Engineer: The target is a bacterial heme NO-binding domain-containing protein.

Target sequence: MSAVQGIILDELEKYVGRELGEPGLSRMRGLTGRGEGGYRFDSSYPDEEVHLIVRGVAEATGKAPEAILEAFAEAMVPGLLGVYGFLVNPRWSFLDLIVNTEGVIHKGVRVTSTSAKPPAIQAERVGPEAVTIFYRSRRKLCSVAKGIVRGAAAHYRVAVTITEDSCMLRGDSECVITVNAQD

Starting minibinder: SERAELRAFAGEAFRDPEFRRAHERGDEEGYREIERFMKAFGVNASVKTFYKFLADEFAEALFSLQ

The predicted pose of the binder on its target:
Amino acid sequence: MSAVQGIILDELEKYVGRELGEPGLSRMRGLTGRGEGGYRFDSSYPDEEVHLIVRGVAEATGKAPEAILEAFAEAMVPGLLGVYGFLVNPRWSFLDLIVNTEGVIHKGVRVTSTSAKPPAIQAERVGPEAVTIFYRSRRKLCSVAKGIVRGAAAHYRVAVTITEDSCMLRGDSECVITVNAQD
Amino acid sequence: SERAELRAFAGEAFRDPEFRRAHERGDEEGYREIERFMKAFGVNASVKTFYKFLADEFAEALFSLQ
Repeated sequence: MSAVQGIILDELEKYVGRELGEPGLSRMRGLTGRGEGGYRFDSSYPDEEVHLIVRGVAEATGKAPEAILEAFAEAMVPGLLGVYGFLVNPRWSFLDLIVNTEGVIHKGVRVTSTSAKPPAIQAERVGPEAVTIFYRSRRKLCSVAKGIVRGAAAHYRVAVTITEDSCMLRGDSECVITVNAQD
Repeated sequence: SERAELRAFAGEAFRDPEFRRAHERGDEEGYREIERFMKAFGVNASVKTFYKFLADEFAEALFSLQ
């Protein structure tokens, strides 16, 4: 339950290097006990390593952990697309990607898994230029979801406005995020 | 196991710029190059099996977020 794929931590290490330079990378490696390039695609790592690194960046920058997570999530999107972009239909618009991501992922899961939990994320088109995302999870990753939306928008070169009607980080029962595309 | 071999292959392959370019092509030429990389690494699985493995890894990562 409490593990992340190595690509996430590899992208987090790159983010730390961009934000804090070599001193930040050295501090990160001291915190985690891992050397340079210590994350393998073929491994999973404790969630606590992500939390430890995010806290370290927050302390070094004075930024809230939520802001760090959103910025990191945005920054990692190109790396994720470099590996997993083959899952994206090349004919999709930005909003098509958002709406269809759950469906594609859950079709894959149903094919390869005999038991799947209810989806943590759902999306629906609510207008010609708008999609609403519904997210509920014990992990409360609303900031990550927003970051991924911003990173995807940047990939498509689409300007977006993101509004949050509710947020688990404020004590609401779920995150409701409306994404309005400007082009 | 085949999955372990595919995982080890992926871990090394995505560090190679030539592999990444082939992967990003998404066409027959790219797939032939992927196959060459797989054979050179010693993996006998098909390219189709490799891409199914990648899709499964992505799905598994997303389930870990629930």

Analyst: Every structure and outcome here is computed, so better and poorer refer to predictions, never to measured affinity.

Engineer: What about F14Y with A59S? The binder's Phe14, in helix 1, rests against target Val83, while Ala59, in helix 4, has no steady partner.

Analyst: The pair is expected to hurt badly, and the starting design remains the incumbent. No reliable pose emerges. Each mutation adds a hydroxyl, which may be costly in nonpolar surroundings, but their effects can't be separated.

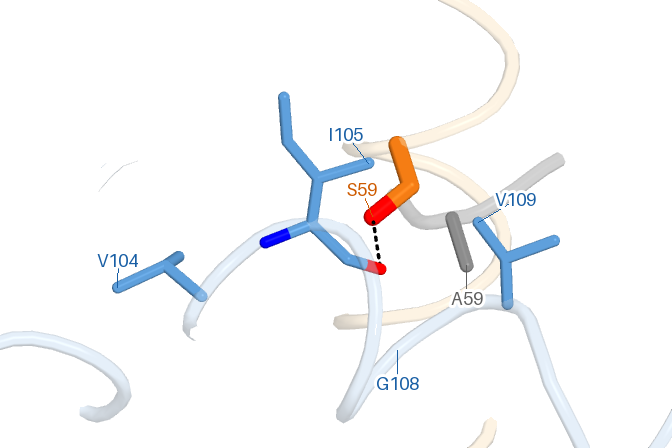
A59S near target Val104, Ile105, Gly108 and Val109, with the old side chain gray, the new one orange and target residues blue. In every panel, a dashed line is a polar contact in that particular model; the text counts only contacts that most of the models share.

Engineer: And F14M alone, replacing that ring against target Val83?

Analyst: It is a poorer predicted binder, so Phe14 stays. Again the pose is uncertain. Methionine is hydrophobic but flexible, which suggests the rigid ring matters.

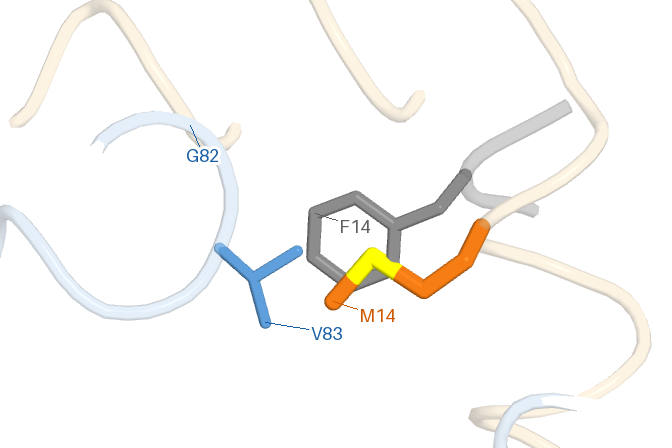
F14M beside target Gly82 and Val83.

Engineer: Take F63Y with Q66L. Phe63, in binder helix 4, touches target Val109 and Lys117. The terminal Gln66 touches target Ala120 and hydrogen-bonds through its backbone to Ser137.

Analyst: This is a better predicted binder and becomes the incumbent. Tyr63 meets target Gly108, Val109, Pro118 and Pro119. Leu66 keeps the Ser137 bond, adds a backbone bond to Tyr135, and nestles against Val144 and Ala145. Those nonpolar neighbors plausibly suit leucine, though neither mutation is isolated.

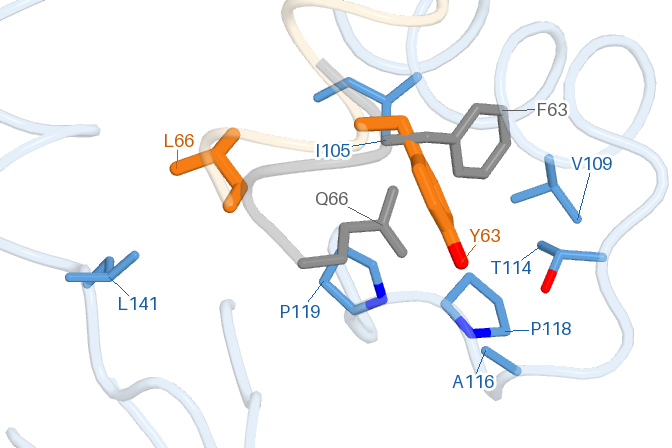
Q66L and F63Y, with the old binder laid onto the new pose, among target Ile105, Val109, Thr114, Ala116, Pro118, Pro119 and Leu141.

Engineer: How do Y51I and E57N fare, both in helix 4? Tyr51 leans on target Phe86. Glu57 touches target Tyr84 and makes a backbone hydrogen bond with Gln5.

Analyst: They are expected to hurt, and neither is kept. Ile51 still reaches Phe86, while Asn57 hydrogen-bonds to Gln5 and Tyr84 and touches target Phe41. Added hydrogen bonds evidently guarantee nothing. The cost might be the lost ring at 51 or the lost charge at 57.

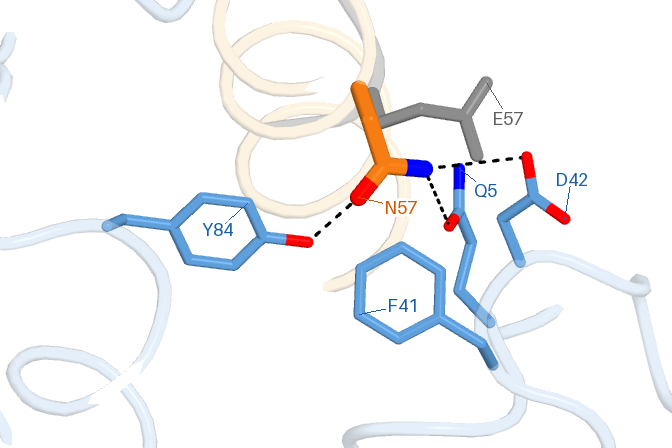
E57N among target Gln5, Phe41, Asp42 and Tyr84.

Engineer: What does F58W do? Binder Phe58 sits among target Tyr84, Leu87 and Val104.

Analyst: It makes a poorer predicted binder, so the incumbent stands. Tryptophan has the same partners, while binder Glu60 loses target Thr112 and other contacts form nearby. The larger ring may nudge the helix out of its preferred position.

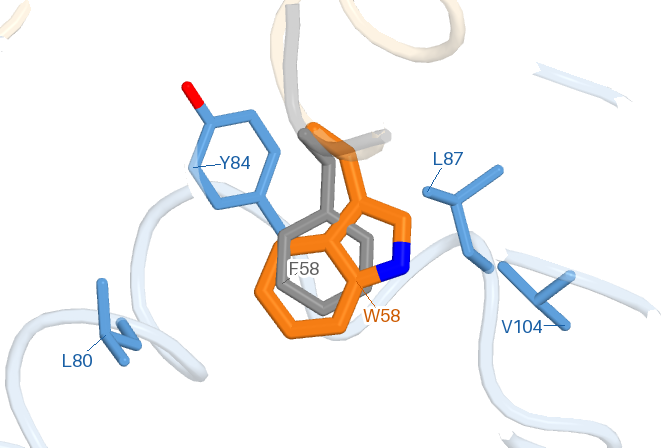
F58W among target Leu80, Tyr84, Leu87 and Val104.

Engineer: And L54M, where the helix 4 leucine lies against target Phe86?

Analyst: The prediction is essentially unchanged, and Leu54 stays. Methionine reaches target Phe41 and Tyr84 as well as Phe86. Either hydrophobic side chain seems adequate for this aromatic patch.

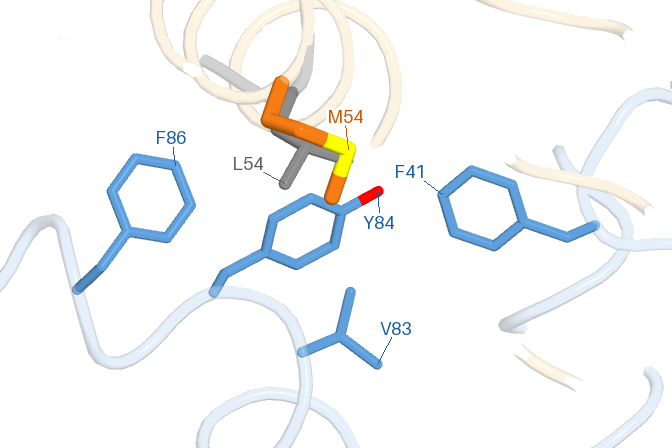
L54M near target Phe41, Val83, Tyr84 and Phe86.

Engineer: Consider E57D. Binder Glu57 still has its contact with target Tyr84 and its backbone bond with Gln5.

Analyst: That is expected to help, and it joins the incumbent. Asp57 gives up the Gln5 bond, but hydrogen-bonds to Tyr84 and lies against both that ring and target Phe41. Binder Tyr63 also gains a backbone bond to target Arg139. The shorter acid probably fits well here, although Asn57 made similar contacts, so the bond alone may not explain it.

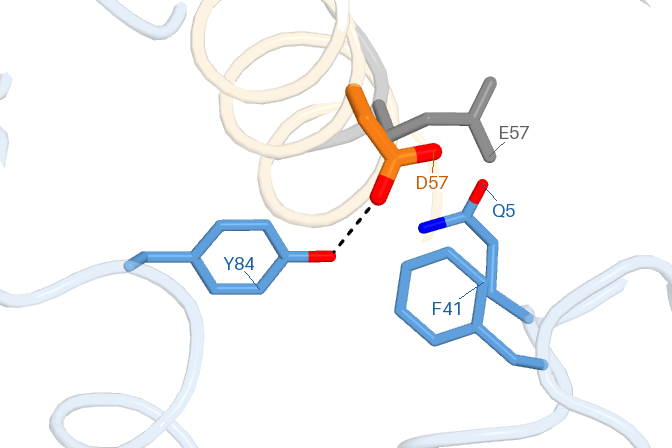
E57D with target Gln5, Phe41 and Tyr84.

Engineer: What about R3D? Arg3, in binder helix 1, has no lasting target contact.

Analyst: It is expected neither to help nor to hurt, and isn't adopted. Asp3 finds no partner either. Binder Ala55 loses target Leu87, apparently at little cost.

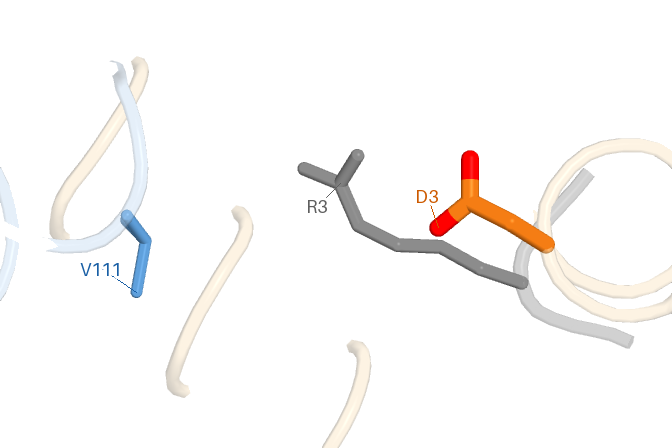
R3D with target Val111.

Engineer: Then A10N with L65Y? Ala10, in binder helix 1, touches target Phe41. Leu65, ending helix 4, contacts target Ile8, Met76 and Val144.

Analyst: The result is a far poorer predicted binder, and both are dropped. Asn10 only grazes Phe41. Tyr65 trades leucine's partners for target Val4 and Leu141, plus a backbone bond to Arg139, and binder Asp57 loses its packing against Phe41 and Tyr84. Both mutations bring larger, more polar groups to hydrophobic sites, so either could be responsible.

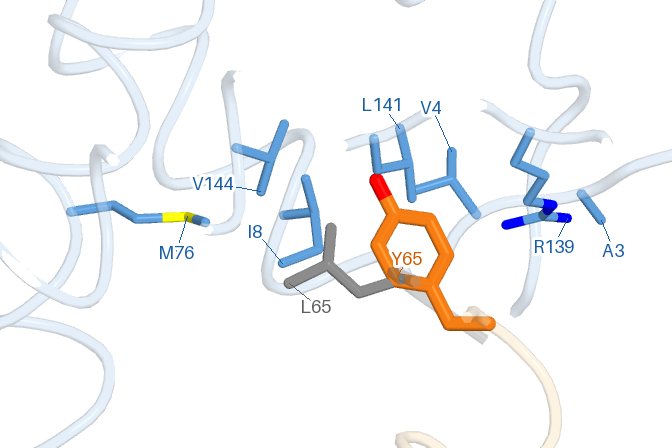
L65Y among target Ala3, Val4, Ile8, Met76, Arg139, Leu141 and Val144.

Engineer: How about E60Y and L62V in helix 4? Glu60 touches target Thr112, and Leu62 covers target Val104 and Ile105.

Analyst: Together they are expected to hurt, leaving the incumbent in place. Tyr60 lies against target Gln5 instead, and Val62 retains only Ile105. Valine may be too short to fill its site, but the tyrosine could also contribute.

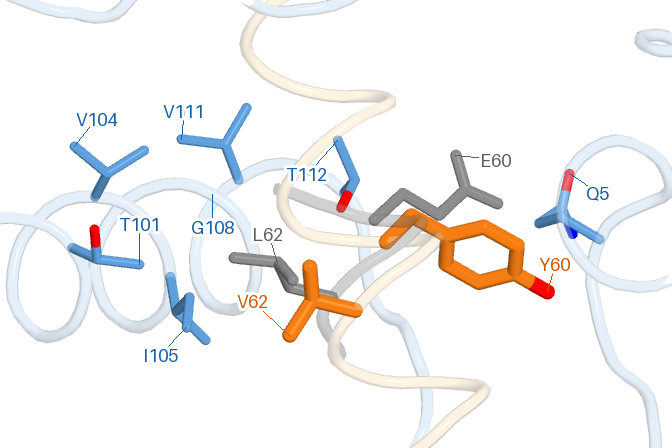
E60Y and L62V near target Gln5, Thr101, Val104, Ile105, Gly108, Val111 and Thr112.

Engineer: And L65I, in that pocket of target Ile8, Met76 and Val144?

Analyst: It gives a better predicted binder, which becomes the incumbent. Ile65 keeps Ile8 and Val144 and exchanges Met76 for target Val4, which binder Ser64 now touches too. With size and polarity unchanged, the gain likely comes from where the side chain branches.

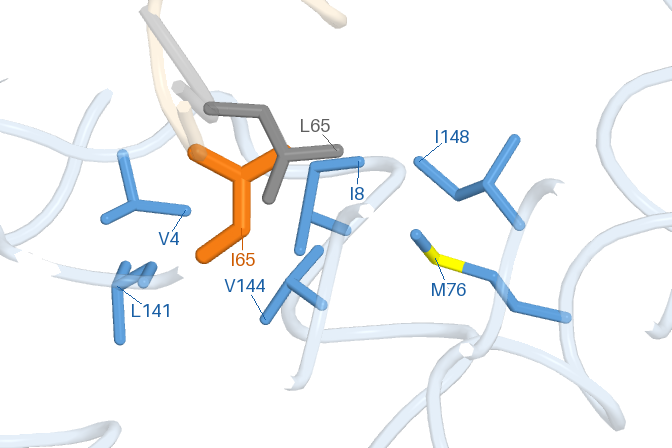
L65I among target Val4, Ile8, Met76, Leu141, Val144 and Ile148.

Engineer: What of Y51K with I65F? Binder Tyr51 rests on target Phe86, and Ile65 on target Val4, Ile8 and Val144.

Analyst: This design is a poorer predicted binder and is set aside. Lys51 still touches Phe86. Phe65 contacts target Ile8, Phe72, Met76, Leu141 and Val144, but its binder neighbors suffer: Tyr63 loses its Arg139 bond, Ser64 loses Val4, and Leu66 loses its packing against Tyr135. The ring may displace the binder's tail, though Lys51 could share the blame.

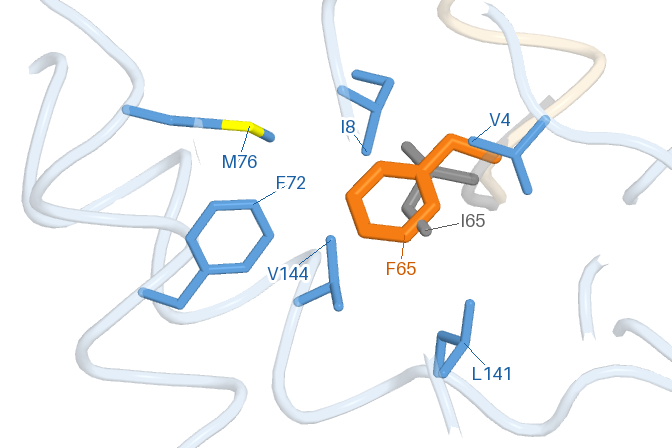
I65F among target Val4, Ile8, Phe72, Met76, Leu141 and Val144.

Engineer: What happens with A45Y, at a binder loop position with no steady target contact?

Analyst: Predicted binding hardly moves, and Ala45 stays. The tyrosine appears too distant to reach the target.

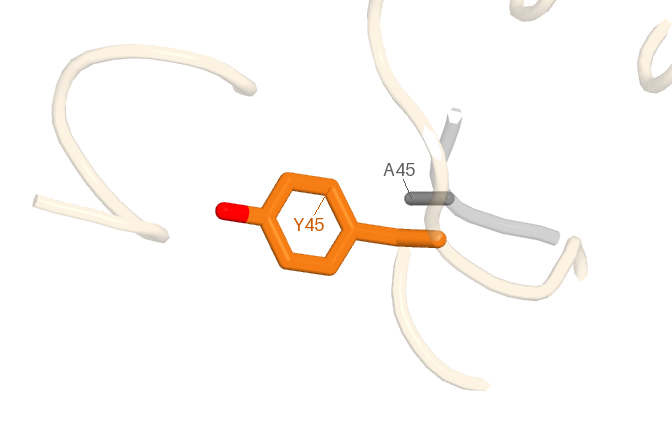
A45Y, with no target residue close enough to draw.

Engineer: And E12V? Glu12, in binder helix 1, forms a salt bridge with target Arg40.

Analyst: No real difference is expected, so the incumbent keeps Glu12. Valine loses the bridge and finds no replacement. That charge pair seems dispensable, perhaps because water competes for it.

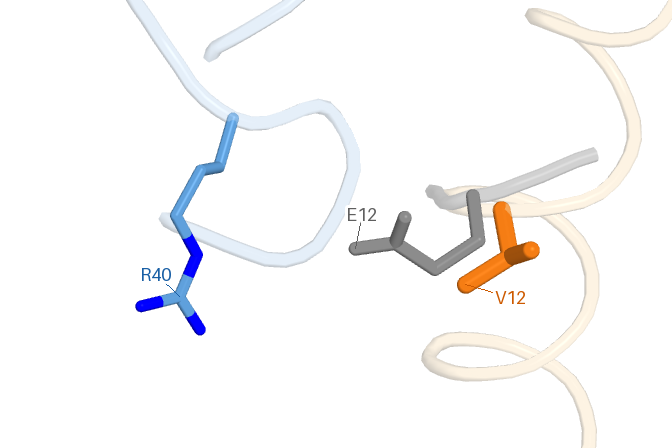
E12V with target Arg40.

Engineer: Take E24A with Y63L. Glu24, in binder helix 2, has no regular partner. Tyr63 touches target Pro118 and Pro119, with its backbone bonded to Arg139.

Analyst: They are expected to help, and both enter the incumbent. Ala24 stays clear of the target. Leu63 keeps Pro119 and the Arg139 bond and reaches Gly108 and Val109, while binder Glu60 gains a hydrogen bond to target Gln5. Leucine plausibly suits this nonpolar patch, but removing a charge at 24 could matter indirectly.

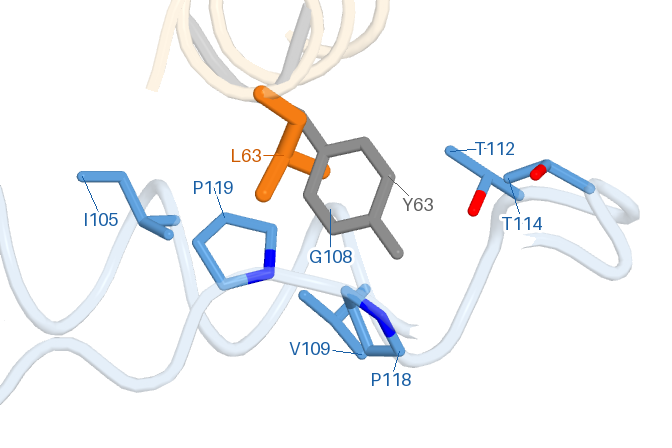
Y63L near target Ile105, Gly108, Val109, Thr112, Thr114, Pro118 and Pro119.

Engineer: What about D56E with L63Y? Binder Asp56, in helix 4, just brushes target Val111. Leu63 has Gly108, Val109, Pro119 and the Arg139 bond.

Analyst: Predicted binding is about level, and neither is retained. Glu56 touches target Gly108 and forms a salt bridge with Arg110. Tyr63 keeps the backbone bond and spreads across target Ile105, Val109, Pro118, Pro119 and Ile121. Binder Arg3 also approaches Arg110, so repulsion might offset some gains.

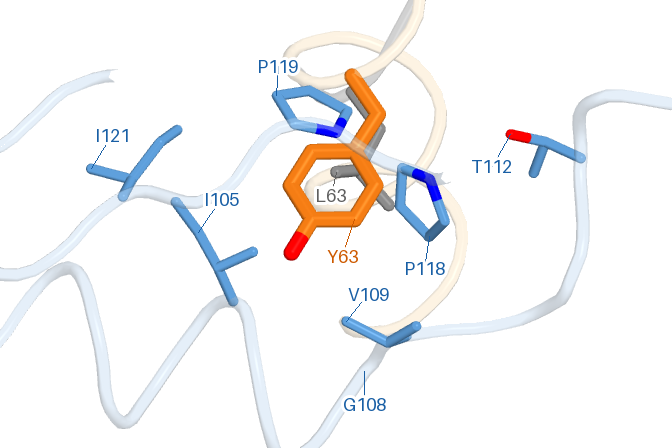
L63Y among target Ile105, Gly108, Val109, Thr112, Pro118, Pro119 and Ile121.

Engineer: And D56E by itself, from that same faint contact with target Val111?

Analyst: It too is expected to make little difference, so Asp56 stays. Glu56 reaches target Gly108 and Arg110, here without the salt bridge. Since both Glu56 designs fare alike, leucine and tyrosine at 63 seem comparable in that setting, which cautions against crediting Leu63 alone for the earlier gain.

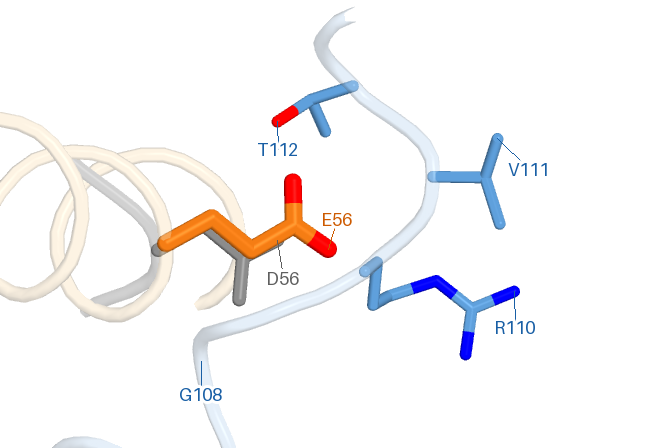
D56E beside target Gly108, Arg110, Val111 and Thr112.

Engineer: How does Y51K fare with L63Y? Binder Tyr51 still meets target Phe86, and Leu63 meets Gly108, Val109 and Pro119 while bonding to Arg139.

Analyst: That combination is expected to hurt, and the incumbent holds. Lys51 stays against Phe86. Tyr63 touches target Val109, Thr112, Pro118 and Pro119, keeps the Arg139 bond and adds one to Thr114. Tyr63 was tolerated before, so suspicion falls on Lys51, which can't offer Phe86 an aromatic partner. Every design replacing Tyr51 fares worse, though each carries another mutation.

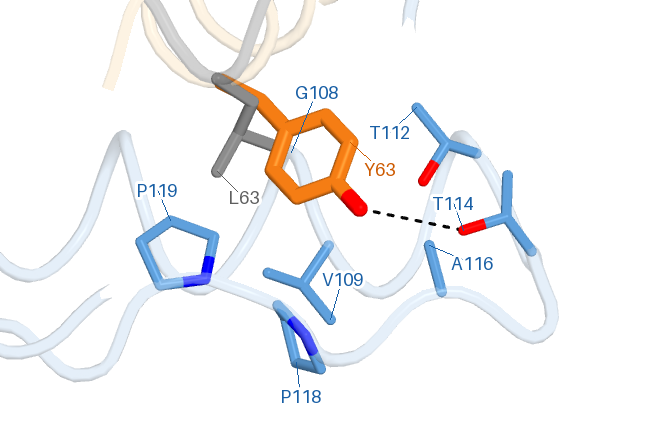
L63Y near target Gly108, Val109, Thr112, Thr114, Ala116, Pro118 and Pro119.

Engineer: Which design is best overall?

Analyst: The one carrying E24A, E57D, F63L, L65I and Q66L. It is a far better predicted binder than the start, with a confidently modelled interface.

Final sequence: SERAELRAFAGEAFRDPEFRRAHARGDEEGYREIERFMKAFGVNASVKTFYKFLADDFAEALLSIL

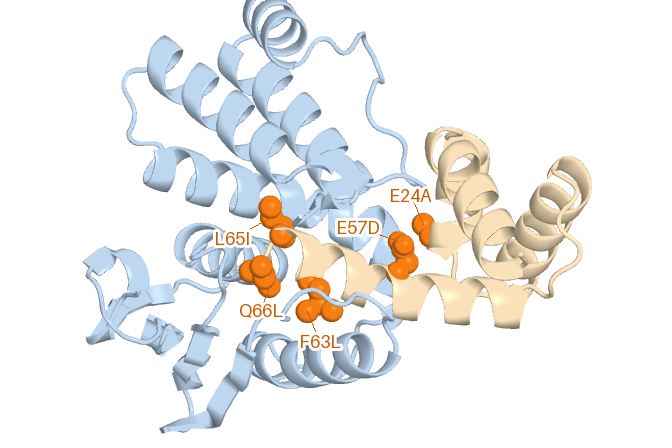
The final complex, with the target pale blue, the binder pale orange and side chains that differ from the start as orange spheres.

Engineer: So what does this target want from a binder?

Analyst: The predictions favor a largely hydrophobic face on helix 4 and its tail, with closely fitting side chains. Binder position 58 prefers phenylalanine to tryptophan against target Tyr84, Leu87 and Val104. Position 65 favors isoleucine among target Val4, Ile8, Val50 and Val144. Leucine suits 62 against target Ile105, and 66 against Ile121, Tyr135, Val144 and Ala145, though those rest on paired mutations. Position 54 accepts leucine or methionine, and 63 leucine or tyrosine.

For polar contacts, they favor binder Asp57 bonded to target Tyr84, and a tail whose backbone can bond to target Tyr135, Ser137 and Arg139. They also support keeping binder Phe14 against target Val83 and, less certainly, Tyr51 against Phe86 and a small Ala10 against Phe41.

The changes to avoid are replacing Phe14, enlarging Phe58 and, more tentatively, putting a ring at 65 or shortening Leu62. The mutations at binder positions 3, 12, 45 and 56 make little predicted difference, and extra contacts or salt bridges don't by themselves make a better predicted binder.